# A minibinder against an Alicyclobacillaceae aldolase

The site on this target, the bifunctional 4-hydroxy-2-oxoglutarate aldolase/2-dehydro-3-deoxy-phosphogluconate aldolase from Alicyclobacillaceae, posed a problem of mixed chemistry. Proline, alanine, valine and methionine lay among charged and amide side chains, so a binder had to cover nonpolar surface without stranding polar groups away from water. All structures and binding outcomes here were computed, and none was measured.

Target sequence: MNVSELFTQAKVVAVVRKIPRESFLDVMDALVNGGIRAIEITMDSTDAASGIADLNRRYGDQVVVGAGTVFAKEQVREAVDAGAKFLVCPHLDVSLIEQSLKLNCPLVPGVFTPTEIHTALAAGAEVVKVFPASSLGASFVRDVLGPFAGLQMMVTGGLNVNNFLDFLQAGAIAVGMGSSLFPRADIEMKNWSAITKKAKQLLSLST

Starting binder, 80 residues: MSDWEREFYRRLYFPEPDYKIPADRLYVGLKALVKAGVERAEAERYYREAVEDFKRAGEINPSEEEDLRDLWERVKPNLR

This is the structural model for those sequences.
């Protein structure tokens, strides 16, 4: 399953940033119990590489684990060595795309303009991440599909229960969500069932 | 205005970047009330006002309003 097929099936990618170590697996279990099948661990998270490895060990093929917030070639190597199955950047860096291809690990570059979309595709990206999506609106997604027929887009940034369907309906294959999916309040109060319920709700609405 | 009332409104209307969603804004605001020892009946008025403000601003739908009610029920035992 390539990254485009993964995201299309998953619909919602959990973007996991800086979850406290003592709660990390409980939050992951809650998301997975809610039906989340794609998880992106941000590289600015404490112990991100060991977190990726832990999730691969815990869930096996049930969940596909990637790395997010990747800025440097060293982070690409670190994530791949930890077992990341995909990489996500907030920005477009052709050298990171090229590195990811050599490592046989797909990288999803961040884009905000048609020029960046074209550059990403020309460099070999399979999926792009429109970021921050709320600043551009769902009309951006709809409009770029005219000249870029068949473009595979994940959207991230400013998404919530009130707007995420607009982006999917406009033609995005998946959404990336963080705090809207697992609020810090629920984590600090150990309200795991609320996290599971939210994940189920979002996935139900996405179909 | 008391220090805890000012802190509550600060958390709701001038949130930190990592606490920008309604659930997190309300949570940290309610924690300020708990820390100050605010009585439950009084804290409930602040909770209800915050929920109404979120609704007027279009920041929550009915399902999210229910989530905030669950949050309130979990915080409420920590109040006087």
């Amino acid at each position: 399953m390539n990254v485009s097929e993964l995201f299309t099936q998953a619909k919602v990618v959990a973007v996991v940033r800086k979850i406290p170590r003592e709660s990390f697996l409980d939050v992951m279990d809650a998301l997975v119990n809610g039906g989340i099948r794609a998880i992106e661990i941000t590289m600015d998270s404490t112990d991100a590489a060991s977190g990726i490895a832990d999730l691969n060990r815990r869930y096996g093929d049930q969940v596909v684990v990637g790395a997010g917030t990747v800025f440097a070639k060293e982070q690409v190597r670190e994530a791949v060595d930890a077992g990341a199955k995909f990489l996500v950047c907030p920005h477009l860096d052709v050298s990171l795309i090229e590195q990811s291809l050599k490592l046989n690990c797909p990288l999803v570059p961040g884009v905000f303009t048609p020029t960046e979309i074209h550059t990403a595709l020309a460099a070999g990206a399979e999926v792009v991440k429109v970021f921050p999506a709320s600043s551009l609106g769902a009309s951006f997604v709809r409009d770029v599909l005219g000249p870029f027929a068949g473009l595979q887009m994940m959207v991230t940034g400013g998404l919530n229960v009130n707007n995420f369907l607009d982006f999917l309906q406009a033609g995005a294959i998946a959404v990336g969500m963080g705090s809207s999916l697992f609020p810090r309040a629920d984590i600090e109060m150990k309200n795991w069932s609320a996290i599971t319920k939210k994940a189920k709700q979002l996935l139900s609405l996405s179909t | 205005m008391s220090d805890w009332e000012r802190e509550f409104y600060r958390r709701l209307y001038f949130p930190e970047p990592d606490y920008k969603i309604p659930a997190d804004r309300l949570y940290v605001g309610l924690k300020a009330l708990v820390k100050a020892g605010v009585e439950r009946a009084e804290a409930e008025r602040y909770y209800r006002e915050a929920v109404e403000d979120f609704k007027r601003a279009g920041e929550i739908n009915p399902s999210e309003e229910e989530d905030l009610r669950d949050l309130w029920e979990r915080v409420k035992p920590n109040l006087r």

In the starting model, the binder's loop residues Y19 and I21 and helix 2 residues D24, Y27 and K31 met the target between S179 and M189. Binder N61 and helix 4 reached a largely polar flank comprising target V161, N162, N191, K198 and Q201, and that helix also touched target M189. Each variant was made from the best design so far, the incumbent.

## The polar flank and the proline patch

D18W, E64K and D67E together were a probable large impairment to binding. Binder E64 had rested against target V161 and hydrogen-bonded to N162, binder D67 had formed a salt bridge with target K198, and binder D18 had grazed target R184. The variant could not be placed reliably. Charge reversal at position 64 was one plausible cause, but no substitution was isolated.

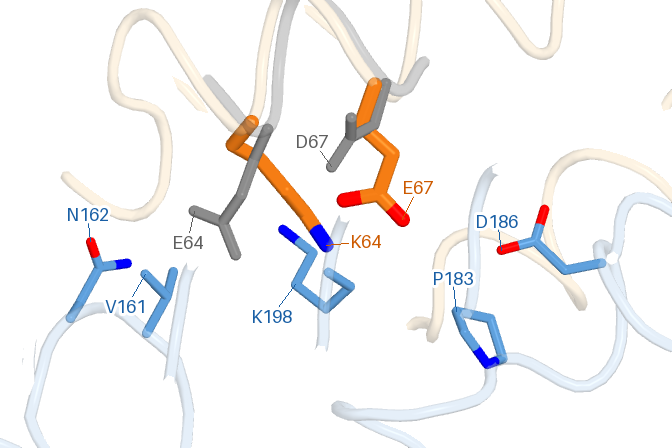
E64K and D67E, laid onto the earlier pose near target V161, N162 and K198, with old side chains gray, new ones orange and target residues blue. In every panel, a dashed line is a polar contact in that particular model; only those that persist from model to model count as bonds in the text.

Where E5R was made, predicted affinity fell steeply. Binder E5, in helix 1, had no lasting contact with the target, yet the variant lacked a dependable pose. The contacts did not explain this result.

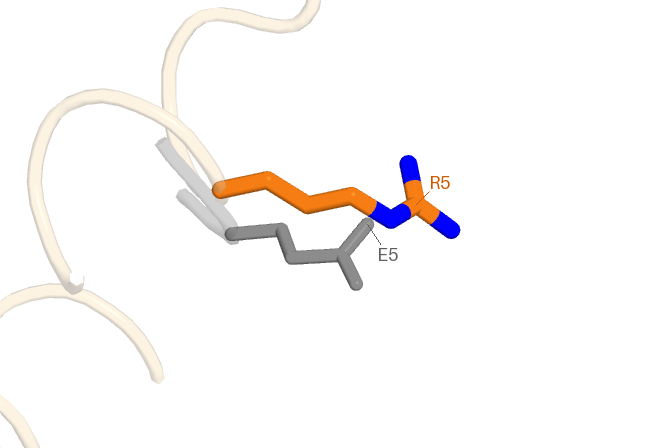
E5R, with no target residue close enough to draw.

The outcome of A23L was a predicted gain in binding, and the variant became the incumbent. On binder helix 2, alanine had only brushed target P183 and A185, whereas leucine settled against both. Its longer hydrocarbon side chain probably shielded more of this nonpolar patch from water.

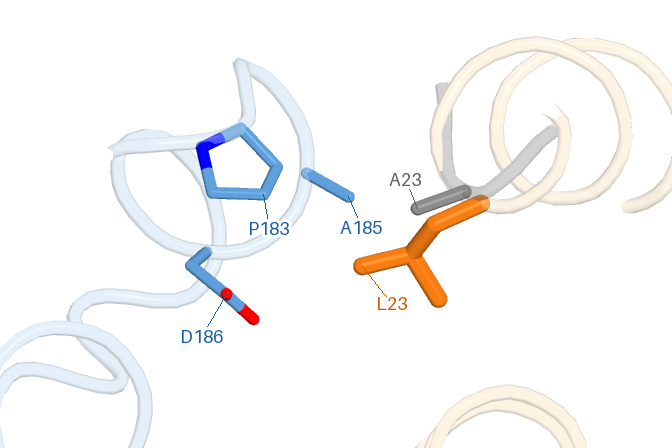
A23L beside target P183, A185 and D186.

E59A with E64Q produced much looser modelled binding than the incumbent. Binder loop residue E59 had skimmed target N162, to which binder E64 was hydrogen-bonded, and no trustworthy pose remained. Glutamine keeps glutamate's shape and can still hydrogen-bond, so negative charge in this region may have mattered, although both acids were removed at once.

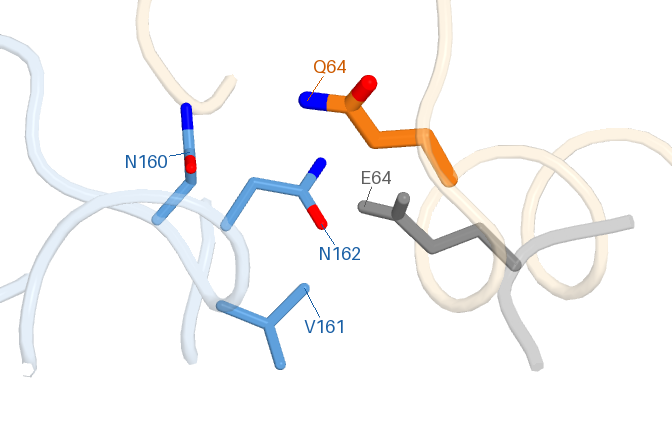
E64Q, laid onto the earlier pose near target N160, V161 and N162.

With I21A, binding was likely to be far poorer. The binder's loop isoleucine had lain against target P183, while alanine kept no stable contact. As at position 23, the proline seemed to favor a nonpolar side chain long enough to reach it.

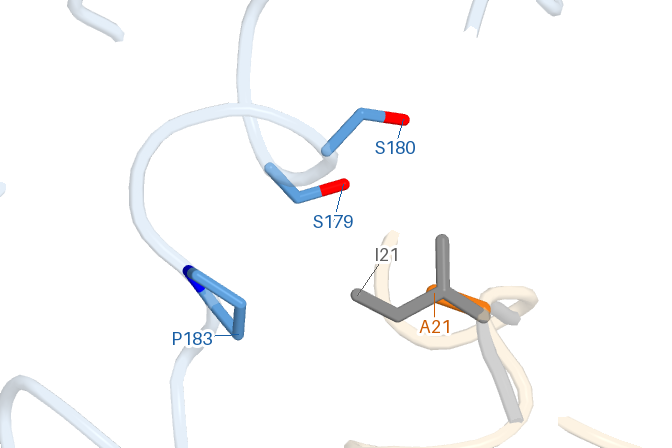
I21A near target S179, S180 and P183.

## The helical face and its supporting scaffold

Y19S with Y27W amounted to a probable severe impairment. Binder Y19 had leaned on target R184 and hydrogen-bonded to E188, and serine did neither. Binder W27 retained the tyrosine's contacts with target A185, E188 and M189, including the hydrogen bond to E188. Elsewhere, binder K31 came close to the like charge of target R184, and binder L71 lost target M189. Either the missing ring or the bulkier one could have unsettled the interface.

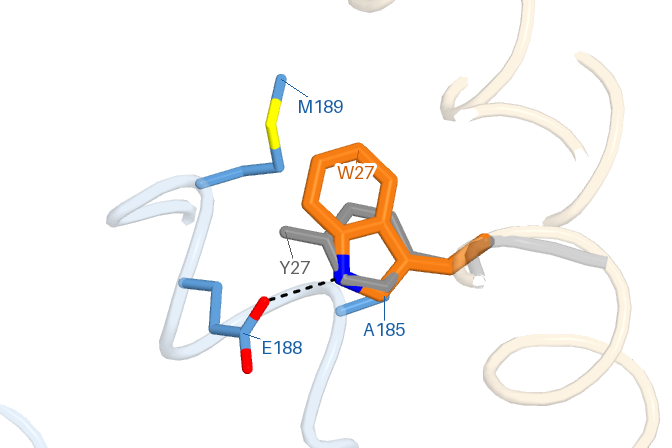
Y27W against target A185, E188 and M189.

Where D53A was made, computed affinity climbed, and the substitution was carried forward. Neither aspartate nor alanine at this position in binder helix 3 held a target contact. Alanine favors helices more than aspartate does, so it may have steadied the fold, but the interface offered no explanation.

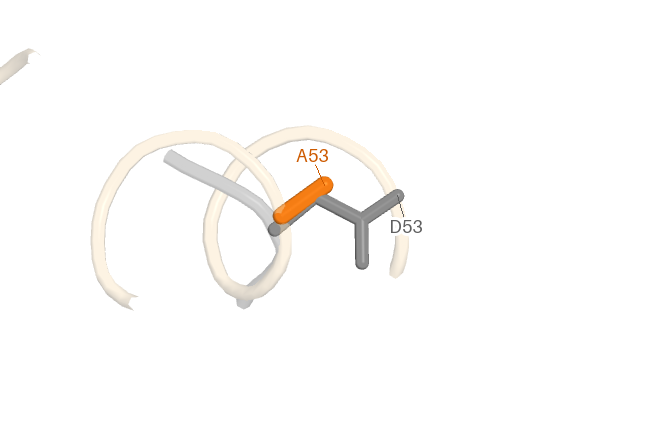
D53A, with no target residue within drawing distance.

The outcome of I21T, L23D and D70E was a large predicted loss of binding. Binder I21 and L23 had covered target P183, with the leucine also reaching target A185, while binder D70 had no regular partner. The variant's placement was uncertain. Putting a hydroxyl and a carboxylate against nonpolar surface probably cost them favorable interactions with water, though the individual effects were unresolved.

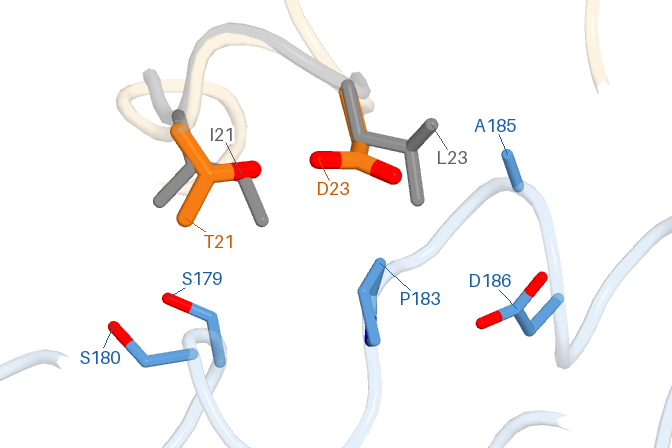
I21T and L23D near target S179, P183, A185 and D186.

R11H, L71M and N78E produced tighter predicted binding, and all three entered the incumbent. On binder helix 4, methionine met target M189 as leucine had, while binder positions 11 and 78 made no persistent contact before or after. Binder D18 gained a salt bridge to target R184, binder Y19 lost its hold on target R184 and E188, and binder K31 lost its bridge to E188. Flexible methionine may have fitted its neighbor better, but the credit belonged to the set.

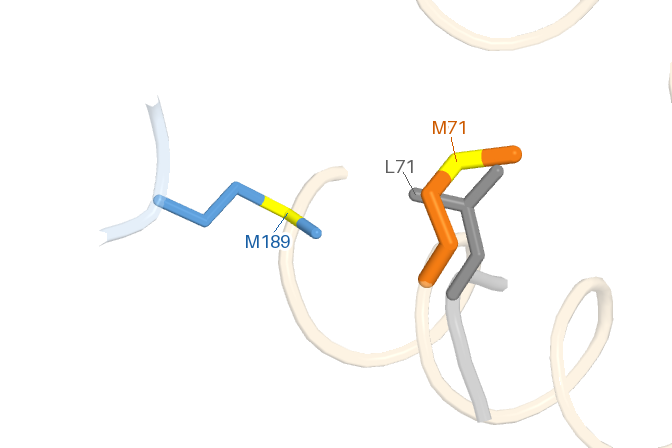
L71M beside target M189.

With D18N, Y27W and E66R, binding was expected to be much poorer. Binder position 18 traded its salt bridge with target R184 for a backbone hydrogen bond to S179. Binder W27 preserved the tyrosine's contacts, position 66 stayed unengaged, and Y19 regained target R184. Along helix 4, however, binder S63, E64 and D67 lost their respective contacts with target Q201, V161 and K198. Both variants containing W27 thus lost helix 4 contacts, suggesting that the larger ring shifted the binder, though it was never tested alone.

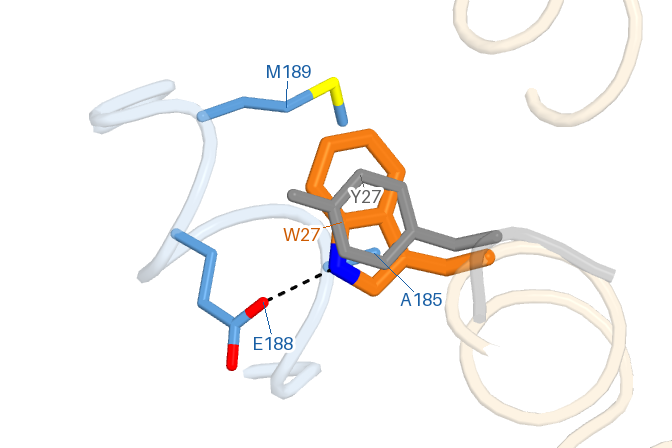
Y27W beside target A185, E188 and M189.

## Around target R184 and M189

Y19Q alone was a probable major impairment. Binder Y19 only grazed target R184 in this incumbent, yet glutamine left no credible pose. So light a contact did not account for the loss, and the ring may also have helped to shape the binder's loop.

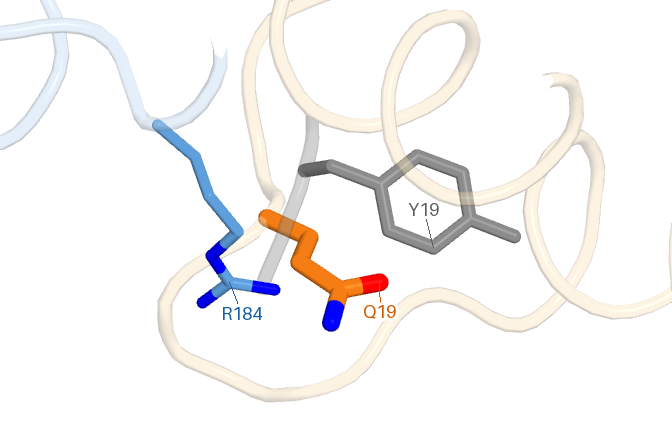
Y19Q near target R184.

Where M71E was made, modelled affinity dropped sharply. Glutamate still lay against target M189, but presumably paid for holding a charge beside a nonpolar side chain. Binder D18 also lost its bridge to target R184, while binder Y19 recovered its contacts with target R184 and E188.

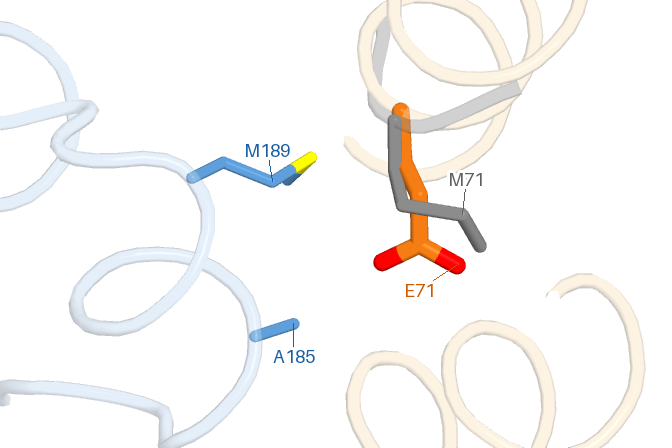
M71E near target A185 and M189.

The outcome of H11R with M71L was a computed loss of binding. Binder position 11 remained out of steady contact, and leucine only skimmed target M189. Again binder D18 released target R184 as binder Y19 engaged R184 and E188. Because this reversal left binder E78 in place, it suggested that M71, H11 or both had contributed to the earlier gain.

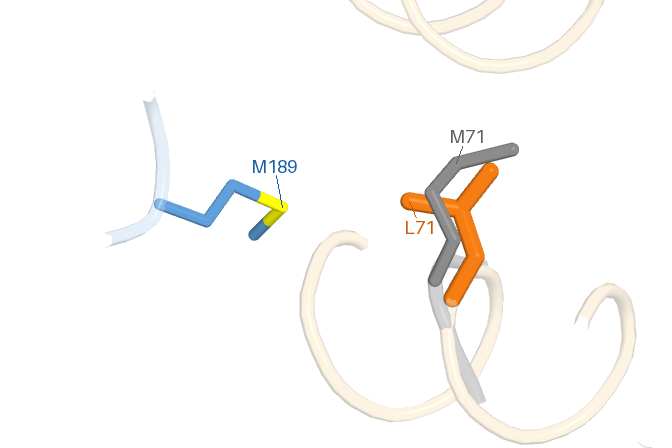
M71L beside target M189.

L23F with D67N produced far looser predicted binding than the incumbent. Phenylalanine kept leucine's contacts with target P183 and A185 and added D186 and M189. Meanwhile, the salt bridge from binder position 67 to target K198 dwindled to a faint touch, and binder S63 lost its hydrogen bond to target Q201. The lost charge, an oversized ring or both could have been responsible.

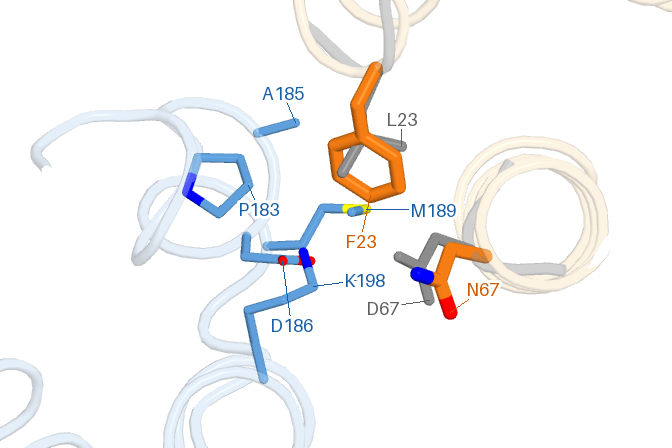
L23F and D67N among target P183, A185, D186, M189 and K198.

With K20G and V28F, binding was likely to be better, and both were kept. On binder helix 2, valine had touched target R184, while phenylalanine spanned R184 and E188. Binder loop position 20 had no lasting contact in either form. Binder Y19 settled back against target R184, although binder Y27 and S63 lost their hydrogen bonds to target E188 and Q201. The new ring may have covered the hydrocarbon stems of the charged pair, or glycine may have eased the loop.

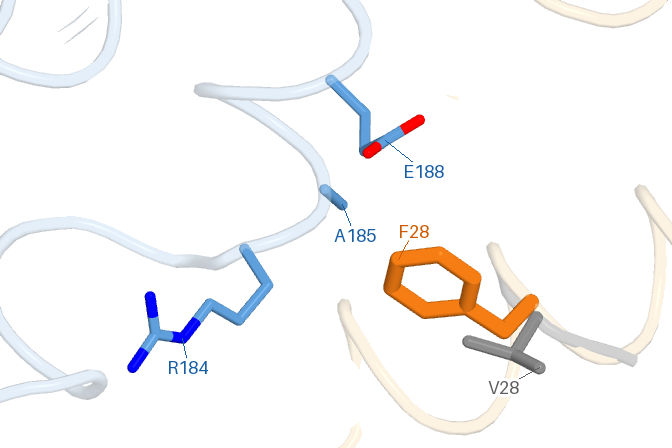
V28F near target R184, A185 and E188.

## The whole interface

That variant was the best overall, carrying R11H, K20G, A23L, V28F, D53A, L71M and N78E. It had a confidently modelled interface and was predicted to bind far better than the start.

Final binder: MSDWEREFYRHLYFPEPDYGIPLDRLYFGLKALVKAGVERAEAERYYREAVEAFKRAGEINPSEEEDLRDMWERVKPELR

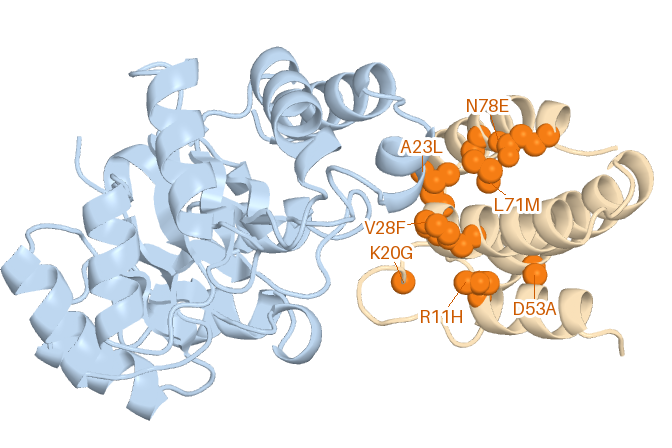
The final complex, with the target pale blue, the binder pale orange and side chains that differ from the start as orange spheres.

The predictions favored substantial aliphatic side chains at binder positions 21 and 23, over the target's P183 and A185 patch, and methionine at 71 against target M189. They also favored a design with aromatic Y19, Y27 and F28 along target R184 to M189, though only Y19 was tested singly.

Around these, the preferred binder kept acidic E64 and D67 facing target N162 and K198. Binder D24 hydrogen-bonded to the backbone of target R184 and A185, binder N61 to target N162, and binder R74 to target N191, but these three were never varied.

The predictions argued against shortening binder I21, removing the ring at 19, placing an acid at 71 or reversing the charge at 5. Less directly, since these came in combinations, they disfavored polar residues over the proline patch, larger rings at 23 or 27, and loss of the acids at 64 and 67.